The target is an Actinomycetes transcriptional regulator of the BlaI/MecI/CopY family, a group of DNA-binding repressors. The binder is a 122-residue nanobody, numbered sequentially along its chain rather than by an antibody scheme. Every structure and outcome here comes from computation, so the effects are plausible predictions that no experiment has checked.

Target sequence: MRRLGDLEAEIMDRLWRWKRPATVREVVDDINKERPLAYTTVMTVANILYNKGWLLRGKQGRAWVYSPVRSREEYAAALMEDGLGTSEDRPVALTHFVQQLGADELSALRKALRAAGRQDRS

Starting nanobody: QVQLQESGGGLVQAGGSLRLSCAASGNGSRFSLMGWYRQAPGKEREFVAGINYDGIALYADSVKGRFTISRDNAKNTVYLQMNSLKPEDTAVYYCAVNLLFSPLPRGGFSYWGQGTQVTVSS

The predicted pose of the binder on its target:
């Protein structure tokens, strides 16, 4: 799966914001503040995410608790890598991407590139 | 090539403590998920603890409250502090990690160490 579907995103968004393991009940209760959604539907999608390796799962008493394998930023980086992988001319794709960056993002990219060039020294 | 170097195993009396360490390395690798599994003689390998890049930890019920997982992202090192050790904790302990861009298998871990023996005597 390259991108999150709608419900997958709603589940992951909450788990990333809460920054703690959580049950399906907690996720369902929070979604239901905005729209009705069945417990079994959320459970099914949480288990899909677990089986694809996006979530760790553990037991807390009789309930399953879930936590993300990747941070939101790590997930974003994986999507960027996947997007680049669809290109037949990666240098051109990178050029288009860089041309859309704002000043703060360009500064961050320059810093990241310097750090990557120094990794062999540590 | 991901390399995992485990240390800290050994013989300890029941009630005692050990601290396991695992240093992970590889060309340019970023480790998103780090954790520990164990395998006692004649038993299947079982999850002990996992920790994501943000420091969110998840534990097996059998070790919760006695073991603490932590990580040092600058050193790419994961630790397992094992307190109040019991003879049933005797096992080979395996370090496990996942790379940021590696495929995500069920459970999230793709690379495994060679293991370190922990023996808890009565």
């Amino acid at each position: 799966m390259r991108r999150l579907g709608d419900l997958e995103a709603e589940i992951m968004d909450r788990l990333w914001r809460w920054k703690r393991p959580a049950t399906v009940r907690e996720v369902v209760d929070d979604i239901n503040k905005e729209r009705p959604l069945a417990y079994t539907t959320v459970m099914t999608v949480a288990n899909i995410l677990y089986n694809k390796g996006w979530l760790l799962r553990g037991k807390q008493g009789r309930a399953w608790v879930y936590s993300p394998v990747r941070s939101r930023e790590e997930y974003a980086a994986a999507l960027m890598e996947d997007g680049l992988g669809t290109s037949e001319d990666r240098p051109v794709a990178l050029t288009h991407f860089v041309q859309q960056l704002g000043a703060d993002e360009l500064s961050a990219l320059r810093k990241a590139l310097r750090a990557a060039g120094r990794q062999d020294r540590s | 090539q991901v390399q995992l170097q485990e240390s800290g195993g050994g013989l300890v009396q029941a009630g005692g403590s050990l601290r396991l360490s695992c240093a992970a390395s590889g060309n340019g690798s970023r480790f998103s998920l780090m954790g520990w599994y164990r395998q006692a003689p004649g038993k299947e390998r079982e999850f002990v603890a996992g920790i994501n890049y943000d420091g969110i930890a998840l534990y097996a019920d059998s070790v919760k409250g006695r073991f603490t997982i932590s990580r040092d992202n600058a050193k790419n090192t994961v630790y397992l502090q094992m307190n109040s050790l019991k003879p049933e904790d005797t096992a080979v302990y395996y370090c496990a990690v996942n790379l940021l861009f590696s495929p995500l298998p069920r459970g999230g871990f793709s690379y495994w160490g060679q293991g370190t023996q922990v023996t808890v005597s009565s």

The site spans the target's K19–P21 loop, the strands around L56 and P68, the loop carrying V69 and R70, and helical surfaces around Y50 and from E74 to E81. The nanobody meets it mainly through CDR2 and CDR3. Each trial makes substitutions in the current lead, the best nanobody so far, and is compared with it.

Q: Does L100I+R106K make the binder–target association less stable?

A: No, predicted stability is about the same, and the starting design remains the current lead. In CDR3, I100 keeps leucine's backbone hydrogen bond to target R70 and its contact with target E74. K106 still rests on target Y50, adds N51, and no longer puts a positive charge near target R57. These conservative swaps seem tolerated as a pair.

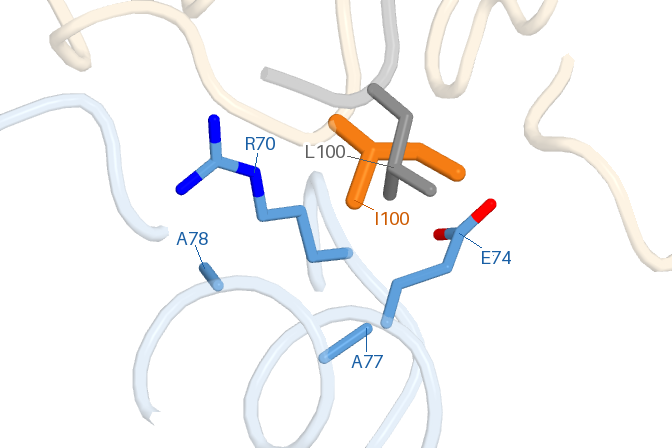
L100I beside target R70, E74, A77 and A78, with the old side chain gray, the new one orange and the target's residues blue. These views use one predicted model apiece and draw its polar contacts as dashes; the discussion ignores those that don't recur across predictions.

Q: Would Y53K+L99V leave the nanobody binding any differently from the current lead?

A: Yes, it is predicted to bind more strongly, and it becomes the current lead. In CDR2, K53 lies against target E74 as tyrosine did, but its positive charge may suit that acid better. In CDR3, L99 only grazed target R70, whereas V99 makes a backbone hydrogen bond to it. Binder L100 loses its own bond to R70, while N98 gains one and L58 reaches target V65 and Y66. Either substitution could be responsible.

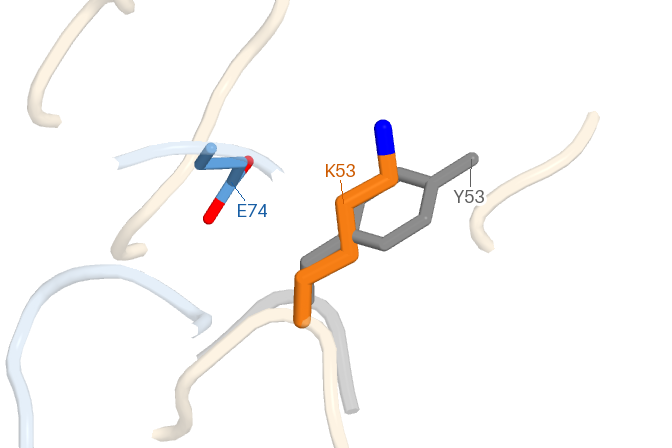
Y53K beside target E74.

Q: Is L33I+F101K affinity-enhancing, affinity-reducing or neutral?

A: Affinity-reducing, by prediction, so it is set aside. In CDR1, I33 keeps leucine's contacts with target L56 and V69. In CDR3, F101 covered target A77, A78 and E81, but K101 only brushes R70 and E81. Binder N52 also loses its hydrogen bond to the backbone of target P68. A flexible, charged lysine is probably a poor cover for alanines, though this pair cannot settle the blame.

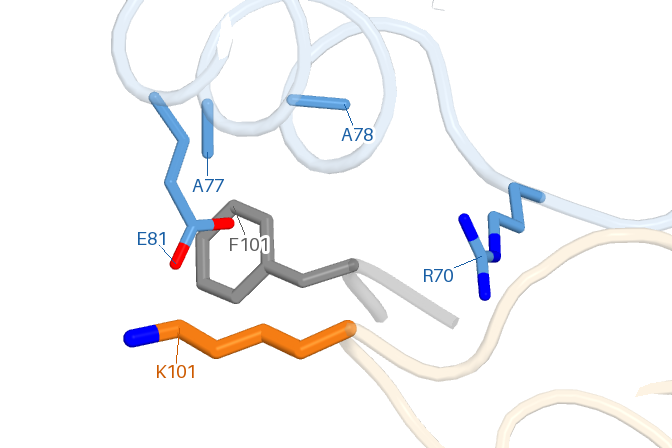
F101K with target R70, A77, A78 and E81.

Q: Does N98E sacrifice binding strength?

A: Yes, predicted strength drops, and N98 stays. This CDR3 asparagine hydrogen-bonds to target R70; glutamate makes a salt bridge there instead and touches target V69. Meanwhile, binder R106 leaves target Y50 and N51, and binder L58 leaves target Y66. The longer, charged side chain may shift the fit at a cost the salt bridge cannot repay.

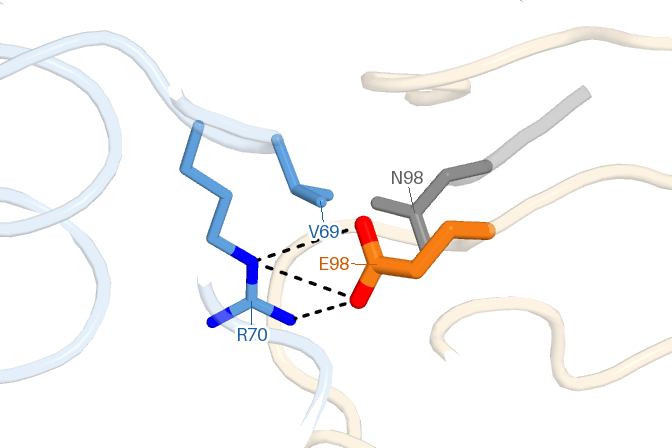
N98E with target V69 and R70.

Q: Does F101Y+G107Y make the association less stable?

A: Yes, it is predicted to be far less stable, and the current lead stands. Binder F101 lay on target A77, A78 and E81, and G107, also in CDR3, made a backbone-to-backbone hydrogen bond with target Y50. The variant has no reliable modelled pose. Tyrosine may crowd glycine's close approach, or the added hydroxyl at 101 may fit badly.

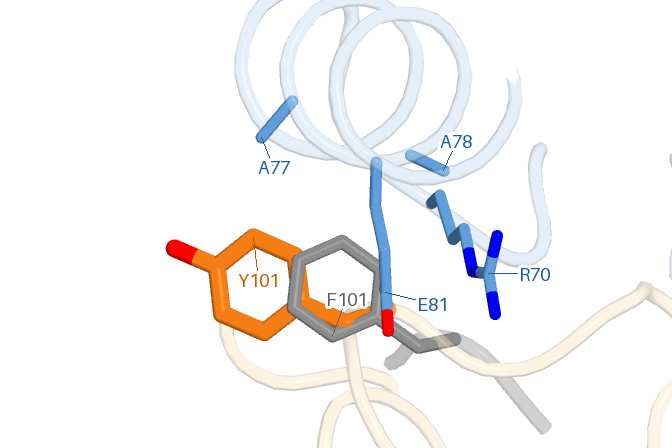
F101Y with target R70, A77, A78 and E81.

Q: Would L58Q+L100Y+L104F change how the nanobody binds?

A: Yes, it is expected to bind far more weakly and is dropped. In CDR2, L58 nestled among target P21, L56, R57, V65 and Y66. In CDR3, L100 met target R70 and E74, and L104 met target G53, W54 and R70. The variant cannot be placed with confidence. A polar amide in a largely greasy patch and the bulkier rings are all plausible causes.

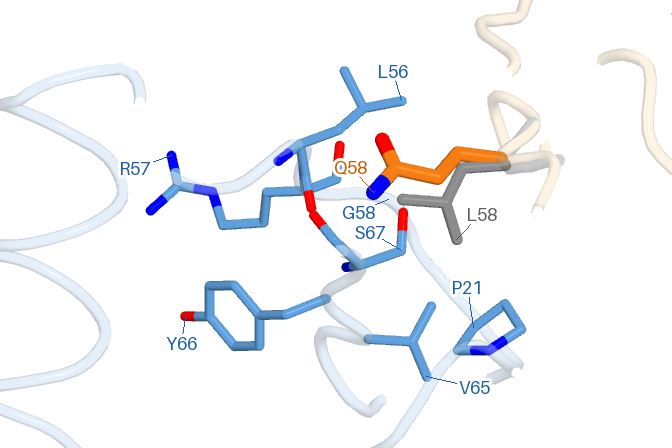
L58Q, laid onto the earlier design's pose, with target P21, L56, R57, G58, V65, Y66 and S67.

Q: Does L104I enhance affinity, reduce it or leave it alone?

A: It reduces predicted affinity, so L104 stays. Isoleucine still touches target G53 and R70 but loses W54. Binder N98 also gives up its hydrogen bond to target R70, and L58 its contact with target Y66. The two side chains are equally large, which points to shape: leucine branches farther from the backbone and may reach the tryptophan more easily.

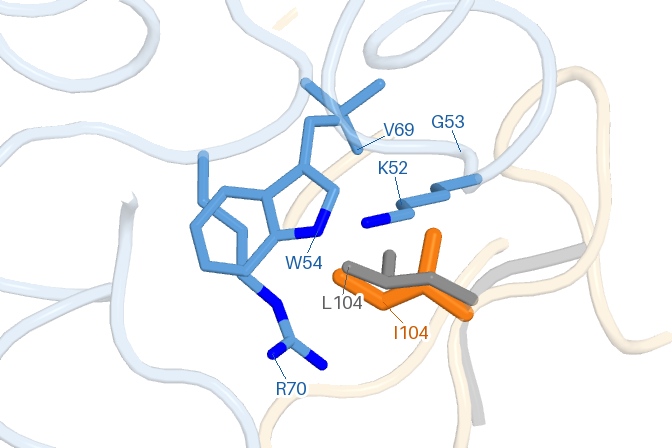
L104I with target K52, G53, W54, V69 and R70.

Q: Does L33D cost binding strength?

A: Yes, the predicted loss is large, and the variant is discarded. Binder L33 sat against target L56 and V69; with aspartate, no dependable pose emerges. Burying a carboxylate against these hydrophobic side chains would strip away its water and offer little in return, which probably explains the result.

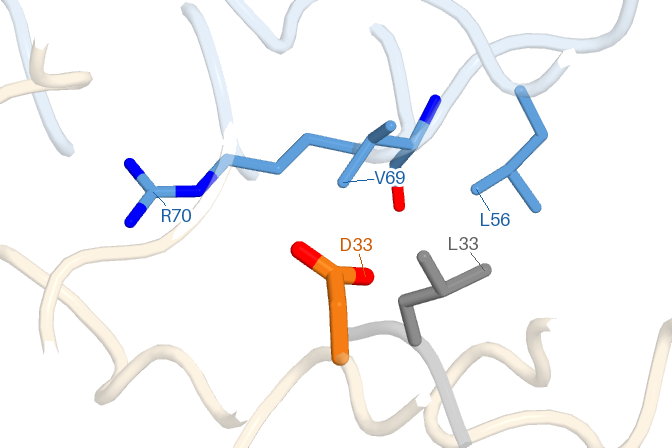
L33D with target L56, V69 and R70.

Q: Does L33V+D54L destabilize the association?

A: Yes, the modelled association is less stable, and the current lead is unchanged. Binder V33 still meets target L56 and V69. In CDR2, D54 had a salt bridge with target K19, whereas L54 only skims target S71. Binder Y59 gains a backbone hydrogen bond with target K59, and F47 loses target L56. The missing salt bridge is a likely cost, but valine may contribute.

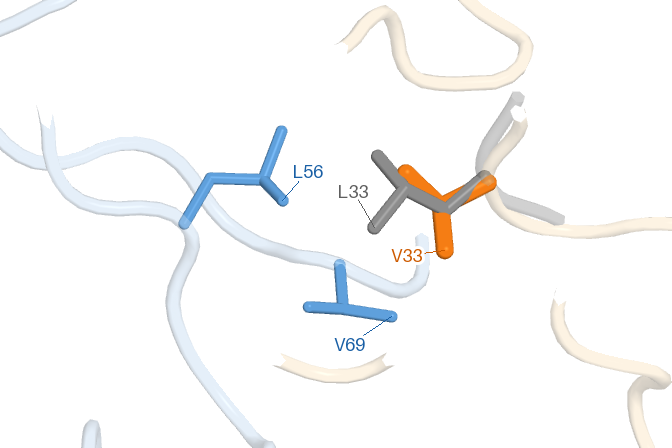
L33V with target L56 and V69.

Q: Would L33A bind any differently from the current lead?

A: Yes, more strongly in the prediction, and it takes over as the current lead. Alanine keeps leucine's contacts with target L56 and V69. Binder F47 again loses target L56, but S32 gains a hydrogen bond to target E74, and Y59 a backbone one with target K59. A small nonpolar side chain may let the surfaces settle together without the penalty of a buried charge.

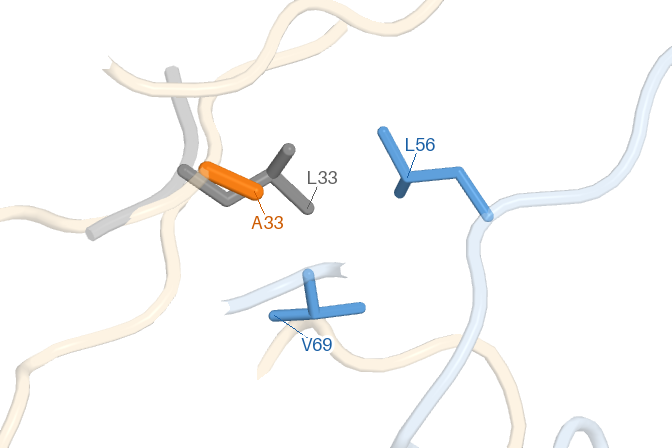
L33A with target L56 and V69.

Q: How does N52W+L58F classify: affinity-enhancing, affinity-reducing or neutral?

A: Sharply affinity-reducing, as computed, and it goes no further. In CDR2, N52 hydrogen-bonded to the backbone of target P68, and L58 filled the patch around target P21, L56 and Y66. The variant's placement is too uncertain to read contacts from. Tryptophan is unlikely to reproduce asparagine's bond, and either ring could overcrowd this face.

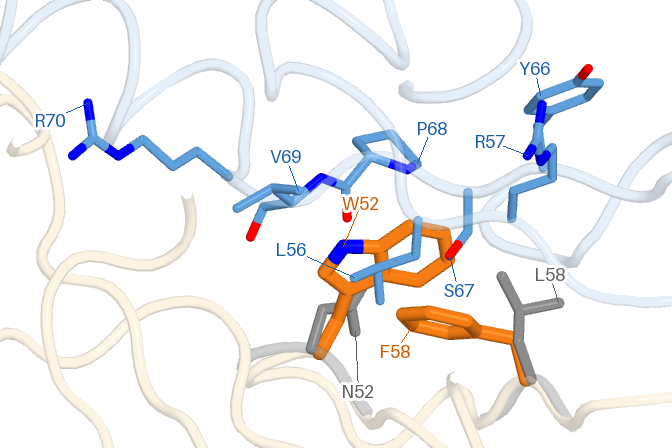
L58F and N52W, laid onto the earlier design's pose, with target L56, R57, Y66, S67, P68, V69 and R70.

Q: Does S32T+K53R+P105R sacrifice binding strength?

A: No, predicted strength improves, making this the current lead. In CDR1, T32 trades serine's hydrogen bond to target E74 for close contact with R70 and E74, and the unchanged binder R30 now forms a salt bridge with E74. Binder R53 only grazes target E74, and R105 only grazes target N51, K52 and G53, just like their predecessors. The CDR1 contacts may explain the gain, but no single substitution can claim it.

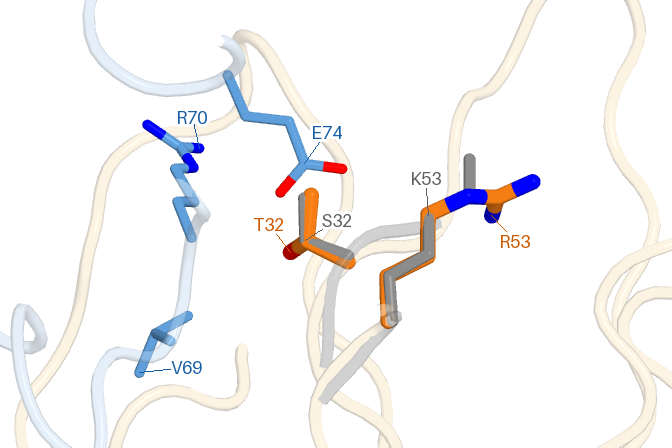
S32T and K53R with target V69, R70 and E74.

Q: Does Y59F make the association less stable?

A: No, computed stability is about the same, and Y59 is retained. This CDR2 residue hydrogen-bonds to target K59 backbone to backbone, and phenylalanine does likewise. The tyrosine hydroxyl takes no part in that bond, which is presumably why removing it matters so little.

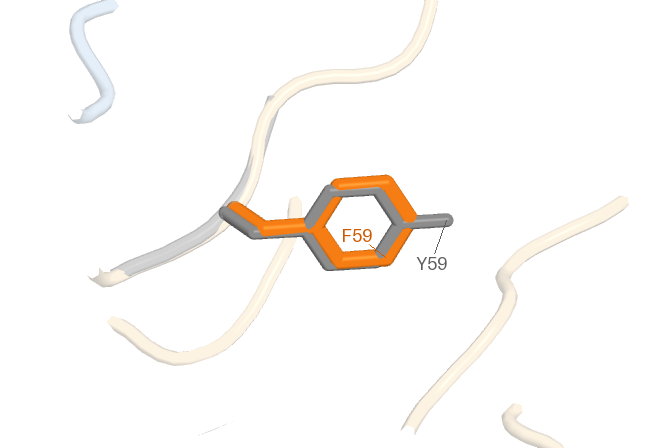
Y59F, with no target residue close enough to be drawn.

Q: Would L58F+V99G+L104S alter binding relative to the current lead?

A: Yes, predicted binding is far weaker, and none of these is kept. Binder F58 leaves target P21 and V65 and picks up G58 and S67. G99 keeps the backbone bond to target R70, while S104 hydrogen-bonds to R70 but loses target W54. Binder D54 also loses its salt bridge with target K19, and Y59 its bond with target K59. The ring may displace CDR2 while serine thins the hydrophobic contact, though the effects cannot be separated.

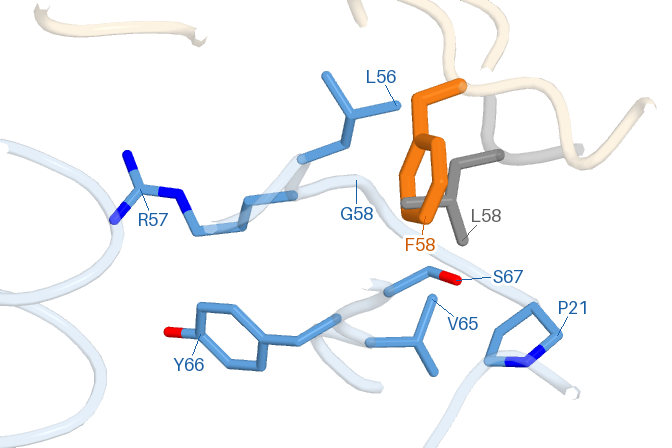
L58F with target P21, L56, R57, G58, V65, Y66 and S67.

Q: Is R30K+T32K affinity-enhancing, affinity-reducing or neutral?

A: Strongly affinity-reducing in the model, so the current lead holds. Binder K30 abandons arginine's salt bridge with target E74 and hydrogen-bonds to target Q119. K32 takes over the salt bridge but lacks threonine's contact with target R70. Binder A33 comes off target L56 and V69, and D54 loses its bridge to target K19. Keeping a charge on E74 seems insufficient when the surrounding fit slips.

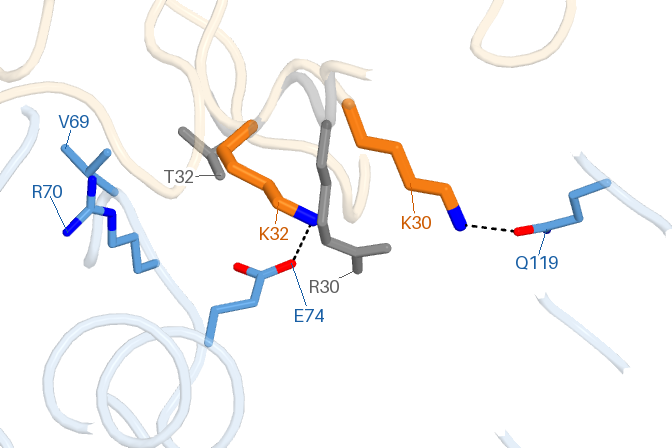
T32K and R30K with target V69, R70, E74 and Q119.

Q: Does G50F give up binding strength?

A: Yes, a great deal of predicted strength is lost, and G50 stays. This CDR2 glycine hardly reached target L56, whereas phenylalanine presses against L56 and S67. However, binder A33 loses target L56 and V69, and T32 loses target R70. The ring probably acts as a wedge that holds CDR1 away.

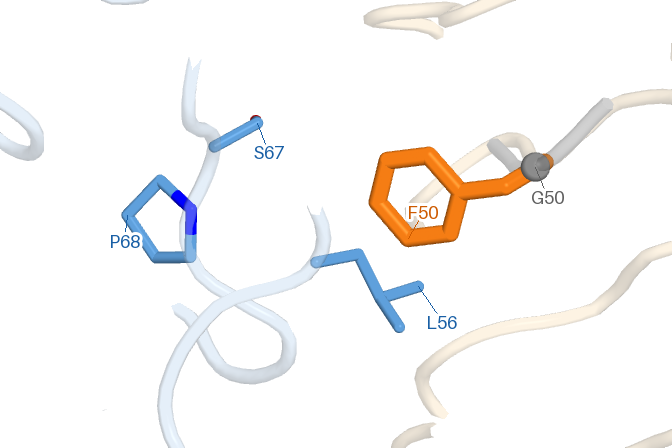
G50F with target L56, S67 and P68.

The best design overall is the one produced by the S32T+K53R+P105R trial. Relative to the start it carries S32T+L33A+Y53R+L99V+P105R, and it is predicted to bind far better, with a confidently modelled interface.

Final nanobody: QVQLQESGGGLVQAGGSLRLSCAASGNGSRFTAMGWYRQAPGKEREFVAGINRDGIALYADSVKGRFTISRDNAKNTVYLQMNSLKPEDTAVYYCAVNVLFSPLRRGGFSYWGQGTQVTVSS

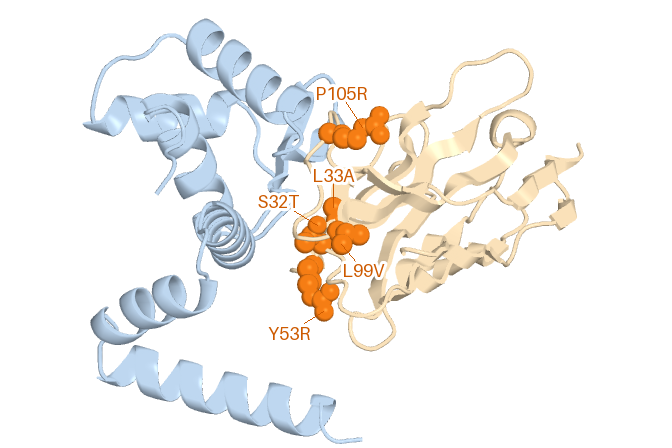
The final complex, with the target pale blue, the binder pale orange and the side chains that differ from the start as orange spheres.

For this target, the predictions favor a close fit over L56 and V69, with small, uncharged binder residues: alanine at 33 and glycine at 50. Target R70 is a hub, held by binder N98 and the backbones of V99 and S102. Around the edge, the favored design pairs binder R30 with target E74, with T32 alongside, and binder D54 with target K19.

The predictions also favor leucine at binder 104, reaching target W54. With less certainty, since these changed only in combination, they favor leucine at binder 58 for the patch around target P21 and V65, phenylalanine at 101 over target A77 and A78, and N52 and G107 for their bonds to the target backbone. They argue against an acid at binder 33 or 98, isoleucine at 104, a ring at 50 and probably one at 58. Here, a new contact or salt bridge appears worthwhile only if the neighboring contacts survive.